# Designing a nanobody against a protoporphyrinogen oxidase flavodoxin domain

The target is the flavodoxin domain of menaquinone-dependent protoporphyrinogen IX oxidase from Eubacteriales.

Target sequence: MSNIIVVYRSKTGFVKNYAEWIAKAVGADLREAKGVEITDLMKYDTIVYGGGLYAGGINGFRLIKKNLDQLKGKRLIVFTSGASPVRPEVVDEVKKHNLNPEEQKQVQFFMMRGGFNYNKLSPIDKFLMSLRKIQLKSIKNPDADARGMLAAYSQPVDFTREKNIEPVVKAILAK

Starting nanobody, numbered sequentially along the chain: DVQLQASGGGSVQAGGSLRLSCVASQNNITFSFMGWYRQVPGSQRERVALIGDKNAIYAGSVEGRFTISRDNAKNSIYLQMNNLKPEDSAVYYCRAWRDGSYWGQGTQVTVSS

All structures and binding effects described here are predicted by computation, and none has been measured experimentally.

## CDR1 position 33 and the surrounding loops

The first candidate combines F33L, Y58I and R95G, and is predicted to bind more weakly than its parent, the starting design. In the parent, binder Phe33 rests against target Ala25, Val169 and Leu173, binder Arg95 hydrogen-bonds to the Ala25 backbone, and binder Tyr58 grazes target Met1. The candidate cannot be placed reliably on the target, so its contacts are unknown.

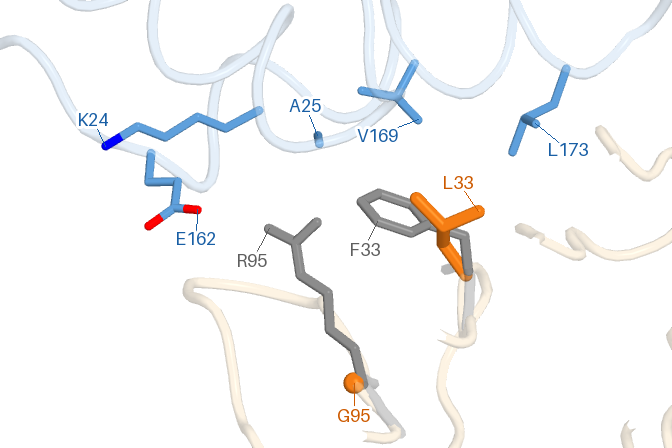
F33L and R95G are overlaid on the parent's pose near target Ala25, Val169 and Leu173, with old side chains gray, new ones orange and target residues blue. The close-ups each come from a single predicted structure, whose polar contacts are dashed; the text follows the consensus of the predictions, so the two can differ.

F33V with N55P and I57T also ranks lower. The parent's Asn55 hydrogen-bonds to the backbone of target Leu173, while its Ile57 touches target Ser2 and Leu173. No dependable complex emerges, perhaps because valine and threonine offer less nonpolar surface and proline constrains the loop.

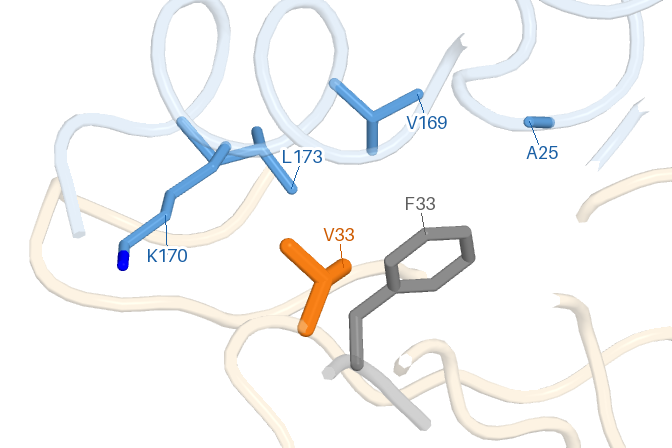
F33V is shown with target Ala25, Val169, Lys170 and Leu173.

Together, S32G, F33Y and G100Y give a predicted loss. Glycine removes the hydroxyl through which binder Ser32 bonds to target Glu166, and the tyrosines add a polar group at position 33 and bulk at position 100. With the binding geometry uncertain, their effects cannot be separated.

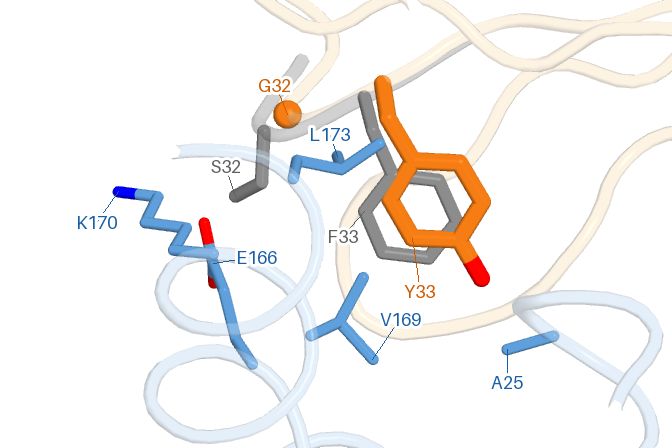
F33Y and S32G appear beside target Ala25, Glu166, Val169 and Leu173.

## CDR2, CDR3 and the edges of the site

The candidate carrying K54D, I57L and S101A is predicted to bind more tightly and becomes the parent. Binder Leu57 keeps the contact with target Leu173 but leaves Ser2, while binder Asp54 and Ala101 have no lasting partners. Binder Phe33 trades target Ala25 for Glu166, and binder Arg95 also releases Ala25. The interface may be settling differently, but no single replacement can be credited.

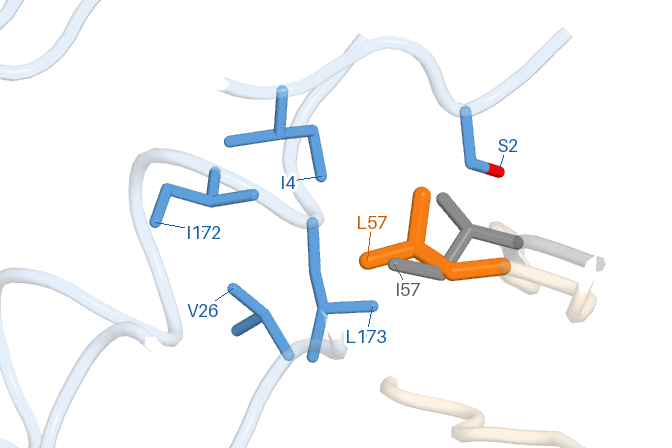
I57L is shown among target Ser2, Ile4, Val26 and Leu173.

G100R alone is predicted to be severely damaging. The parent's Gly100 lies at the fringe of target Lys163 and Glu166, and the candidate finds no convincing placement. Arginine might seem a natural partner for glutamate, but it may crowd the loop, repel the lysine or disfavor a backbone shape that glycine allows.

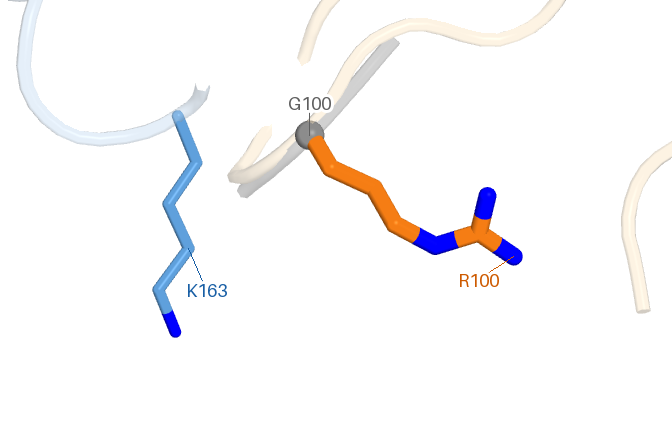
G100R is overlaid on the parent's pose beside target Lys163.

Pairing W97F with D99G brings a predicted gain, and both are carried forward. Binder Trp97 spans target Glu162, Lys163, Ile165 and Glu166, whereas Phe97 touches only Glu166. Binder Gly99 retains the backbone hydrogen bond to Glu166, and binder Glu63 loses its hold on target Met1. Removing a negative charge near the target's glutamates plausibly helps, although the smaller ring may also fit better.

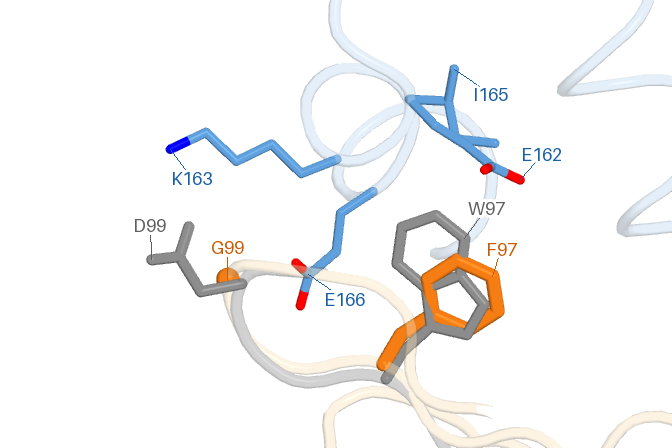
W97F and D99G are shown with target Glu162, Lys163, Ile165 and Glu166.

## The loops around target Glu166 and Leu173

M34A is predicted to be advantageous and joins the parent. Neither methionine nor alanine makes a persistent contact with the target, so the contacts do not explain the gain. This position usually points into a nanobody's core, and an indirect effect on CDR1 is possible.

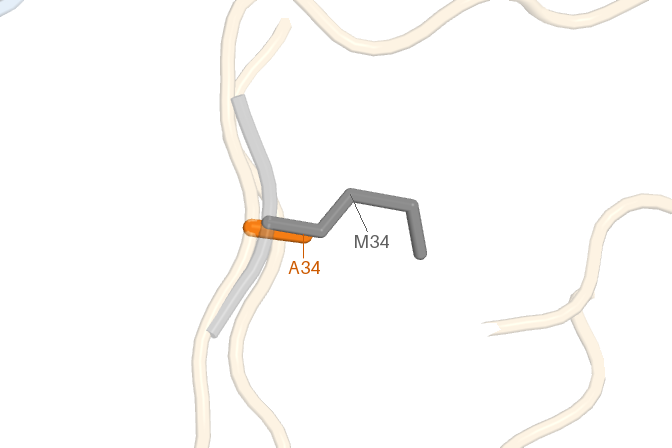
M34A is shown with no target residue close enough to draw.

With G52T, A56S and R98S, the next candidate ranks far lower. In the parent, Gly52 brushes target Leu173, Ala56 has no stable partner, and Arg98 bonds through its backbone to target Glu166. The new arrangement is unresolved, but a branched threonine may need more room than position 52 offers.

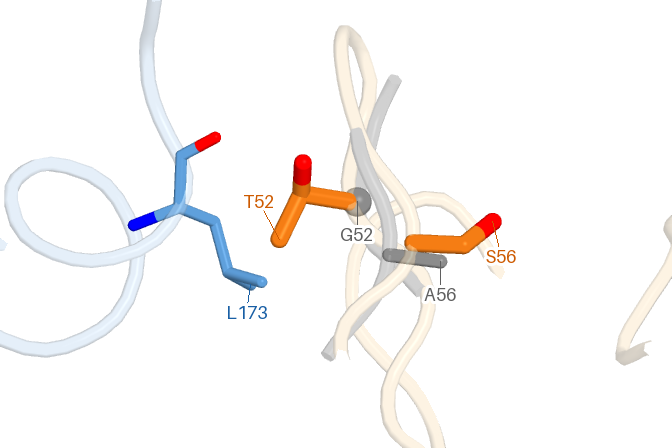
G52T and A56S are overlaid on the parent's pose near target Leu173.

S32G, R95Y, F97V and G99L together produce a large predicted loss. By now the parent's Ser32 lies against target Lys170, its Arg95 forms a salt bridge with target Glu162, and its Phe97 and Gly99 engage target Glu166. No reliable complex is obtained. Tyrosine cannot preserve the salt bridge, and the valine and leucine may further disturb CDR3.

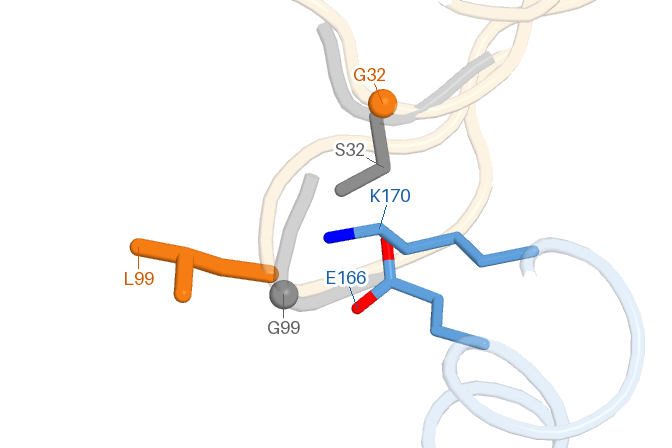
G99L and S32G are overlaid on the parent's pose with target Glu166 and Lys170.

The pair S32I and F97L is predicted to bind much worse. It puts a bulky nonpolar group where binder Ser32 meets target Lys170, and removes the ring lying against target Glu166. Either could matter, since the candidate's position on the target is uncertain.

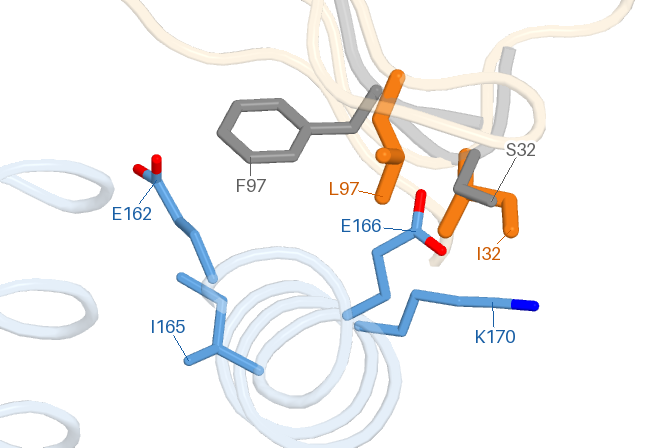
S32I and F97L are overlaid on the parent's pose near target Glu162, Glu166 and Lys170.

Combining N55S, F97M, R98I and G99L is predicted to be strongly damaging. The parent's residues 97 to 99 all meet target Glu166, and its Asn55 bonds to the backbone of target Leu173. There is no trustworthy new structure to inspect. Backbone hydrogen bonds can survive a side-chain change, but they depend on a loop shape that isoleucine and leucine may alter.

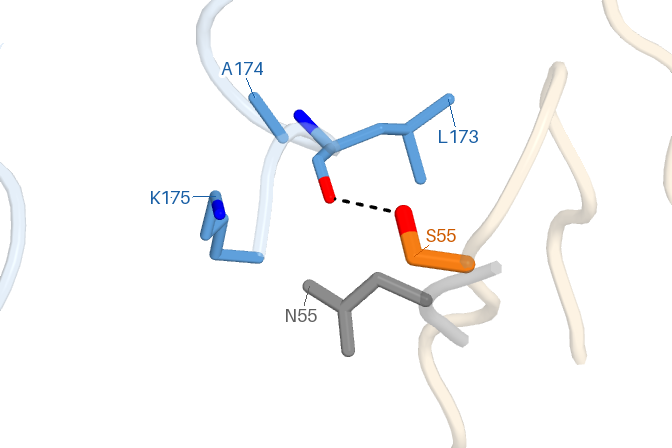
N55S appears beside target Leu173, Ala174 and Lys175.

G52D with A101S is predicted to bind more weakly. Binder Asp52 and Asn55 now press against target Leu173, while position 101 still only skims target Glu162. However, binder Ser32 leaves target Lys170, binder Leu57 leaves target Ile4, and binder Arg98 loses its backbone bond to target Glu166. A side chain at position 52 may gain local contact at the expense of the wider fit.

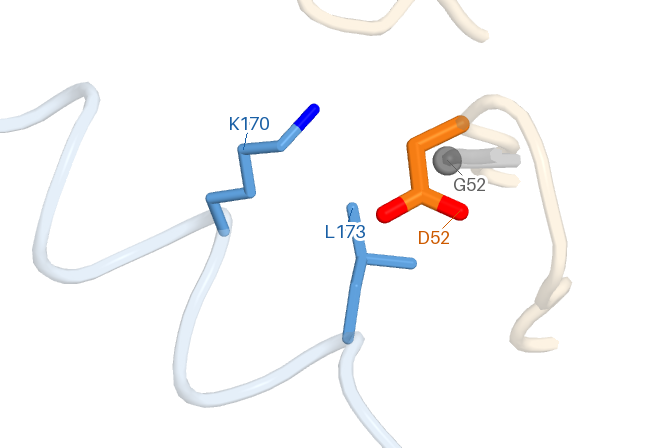
G52D is shown with target Lys170 and Leu173.

## CDR1 and CDR2 along the target's C-terminal helix

F33L, G52T and R98S give a large predicted loss. The parent's Phe33 covers target Glu166, Val169, Lys170 and Leu173, but the candidate's contacts cannot be established. G52T and R98S also occur together in an earlier steep loss, so the smaller side chain at position 33 need not be responsible.

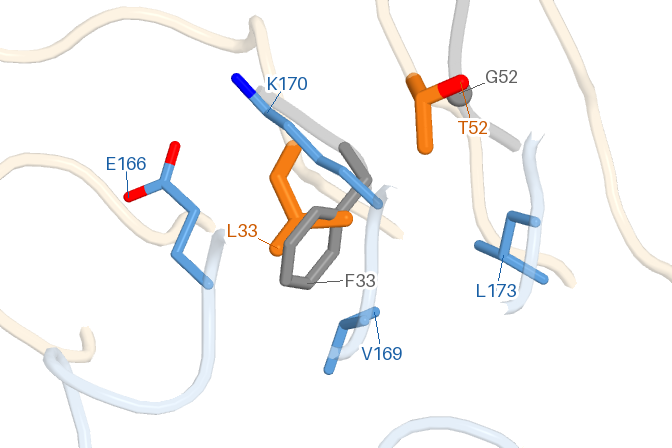
F33L and G52T appear with target Glu166, Val169, Lys170 and Leu173.

The candidate with F33R, N55I, R95N and G100N ranks far lower. It is modelled on a different surface, with binder Arg33 against target Ile124 and binder Ile55 against target Leu121, Asp125 and Met129. Neither new asparagine holds a steady contact. Placing a charge in a largely nonpolar contact while removing the Arg95 salt bridge may make the original site unfavorable.

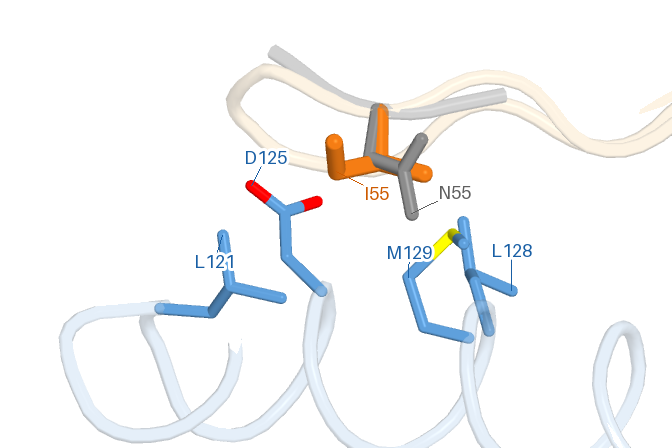
N55I is shown near target Leu121, Asp125 and Met129, with the parent overlaid on the new pose.

N55F with F97L is predicted to bind much more weakly. Phenylalanine's side chain cannot reproduce the hydrogen bond from binder Asn55 to target Leu173, and no clear binding geometry emerges. Every candidate lacking an aromatic residue at position 97 has fared poorly, though always with other replacements present.

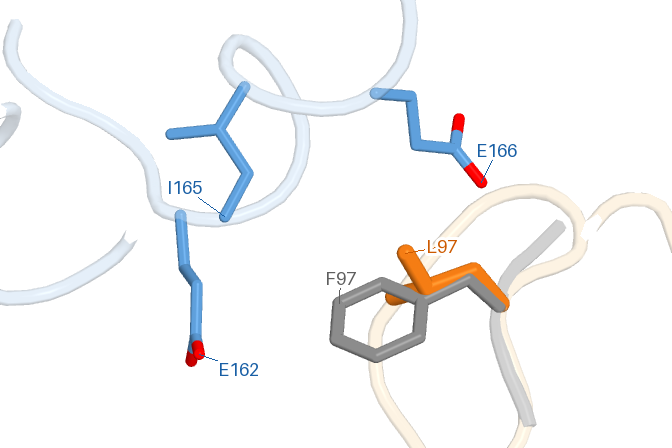
F97L is overlaid on the parent's pose beside target Glu162, Ile165 and Glu166.

F33L, N55G, A56S and R98S together are predicted to bind better, and this candidate becomes the parent. Binder Leu33 keeps target Glu166, Val169 and Lys170 but releases Leu173, and binder Ser98 preserves the backbone bond to Glu166. Binder Gly55 gives up the asparagine's hydrogen bond and, like Ser56, only grazes the target. Binder Ser32 leaves target Lys170, while binder Leu57 gains target Val26 and binder Phe97 gains target Ala25.

Three of these replacements appeared earlier in large losses alongside G52T. That points to threonine as the likely problem, although compensation by N55G cannot be excluded.

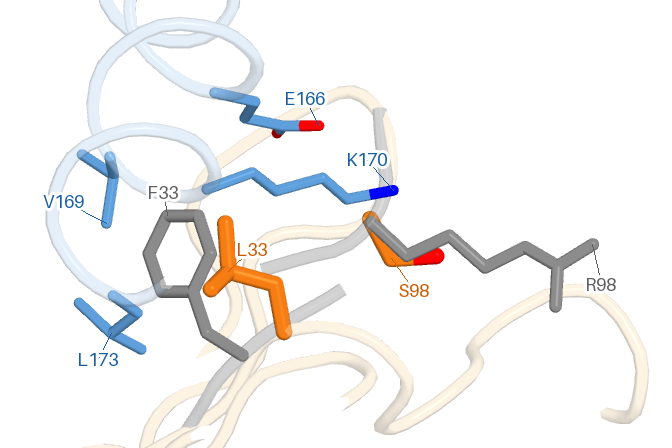
F33L and R98S are shown with target Glu166, Val169, Lys170 and Leu173.

On its own, L33W is predicted to be highly damaging. Binder Trp33 keeps target Val169 and reaches Ala25 and Leu173, but gives up Glu166 and Lys170. Binder Phe97 trades target Ala25 for Glu162, binder Leu57 loses target Val26, and binder Ser98 loses its bond to target Glu166. The large indole appears to displace contacts across the interface.

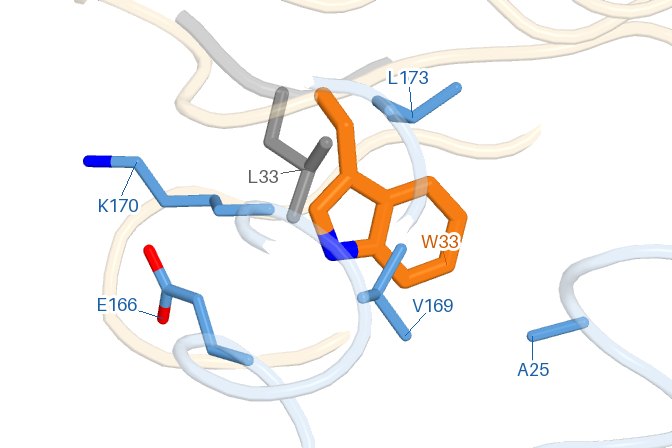
L33W appears among target Ala25, Glu166, Val169, Lys170 and Leu173.

## The interface as a whole

The best design carries F33L, M34A, K54D, N55G, A56S, I57L, W97F, R98S, D99G and S101A. It ranks far higher than the starting nanobody, and its interface is predicted with confidence.

Final sequence: DVQLQASGGGSVQAGGSLRLSCVASQNNITFSLAGWYRQVPGSQRERVALIGDDGSLYAGSVEGRFTISRDNAKNSIYLQMNNLKPEDSAVYYCRAFSGGAYWGQGTQVTVSS

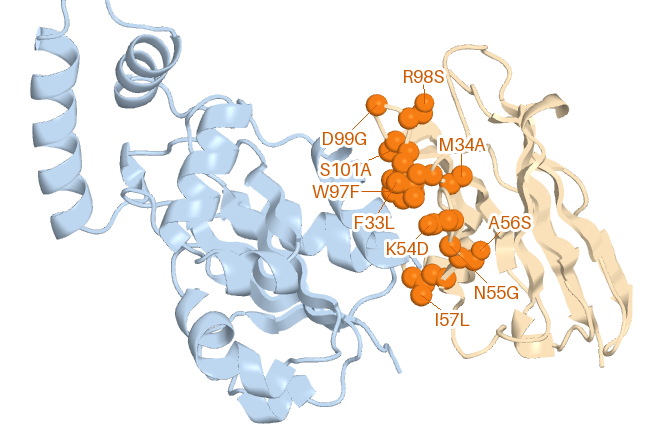
The final complex shows the target in pale blue and the binder in pale orange, with side chains that differ from the start as orange spheres.

The predictions favor moderately sized nonpolar side chains on and beside the target's C-terminal helix. Binder Leu33 covers target Glu166, Val169 and Lys170, while binder Leu50 and Leu57 meet target Val26 and Leu173. Polar framework residues Tyr37 and Arg47 hydrogen-bond to the target backbone at Ala25 and Val26, and binder Asp54 lies against target Lys175. Binder positions 37, 47 and 50 were never varied, so their preferences are untested.

In CDR3, the predictions favor a positive Arg95 opposite target Glu162, an aromatic Phe97 against target Ala25 and Glu166, and a loop whose backbone at positions 98 to 100 bonds to Glu166. Position 98 makes that bond with either arginine or serine, while glycine appears to suit positions 99 and 100.

The clearest binder choices to avoid are tryptophan at 33 and arginine at 100, each a large predicted loss by itself. Combined replacements also argue, less directly, against adding a side chain at 52, removing the charge at 95 or giving up the ring at 97.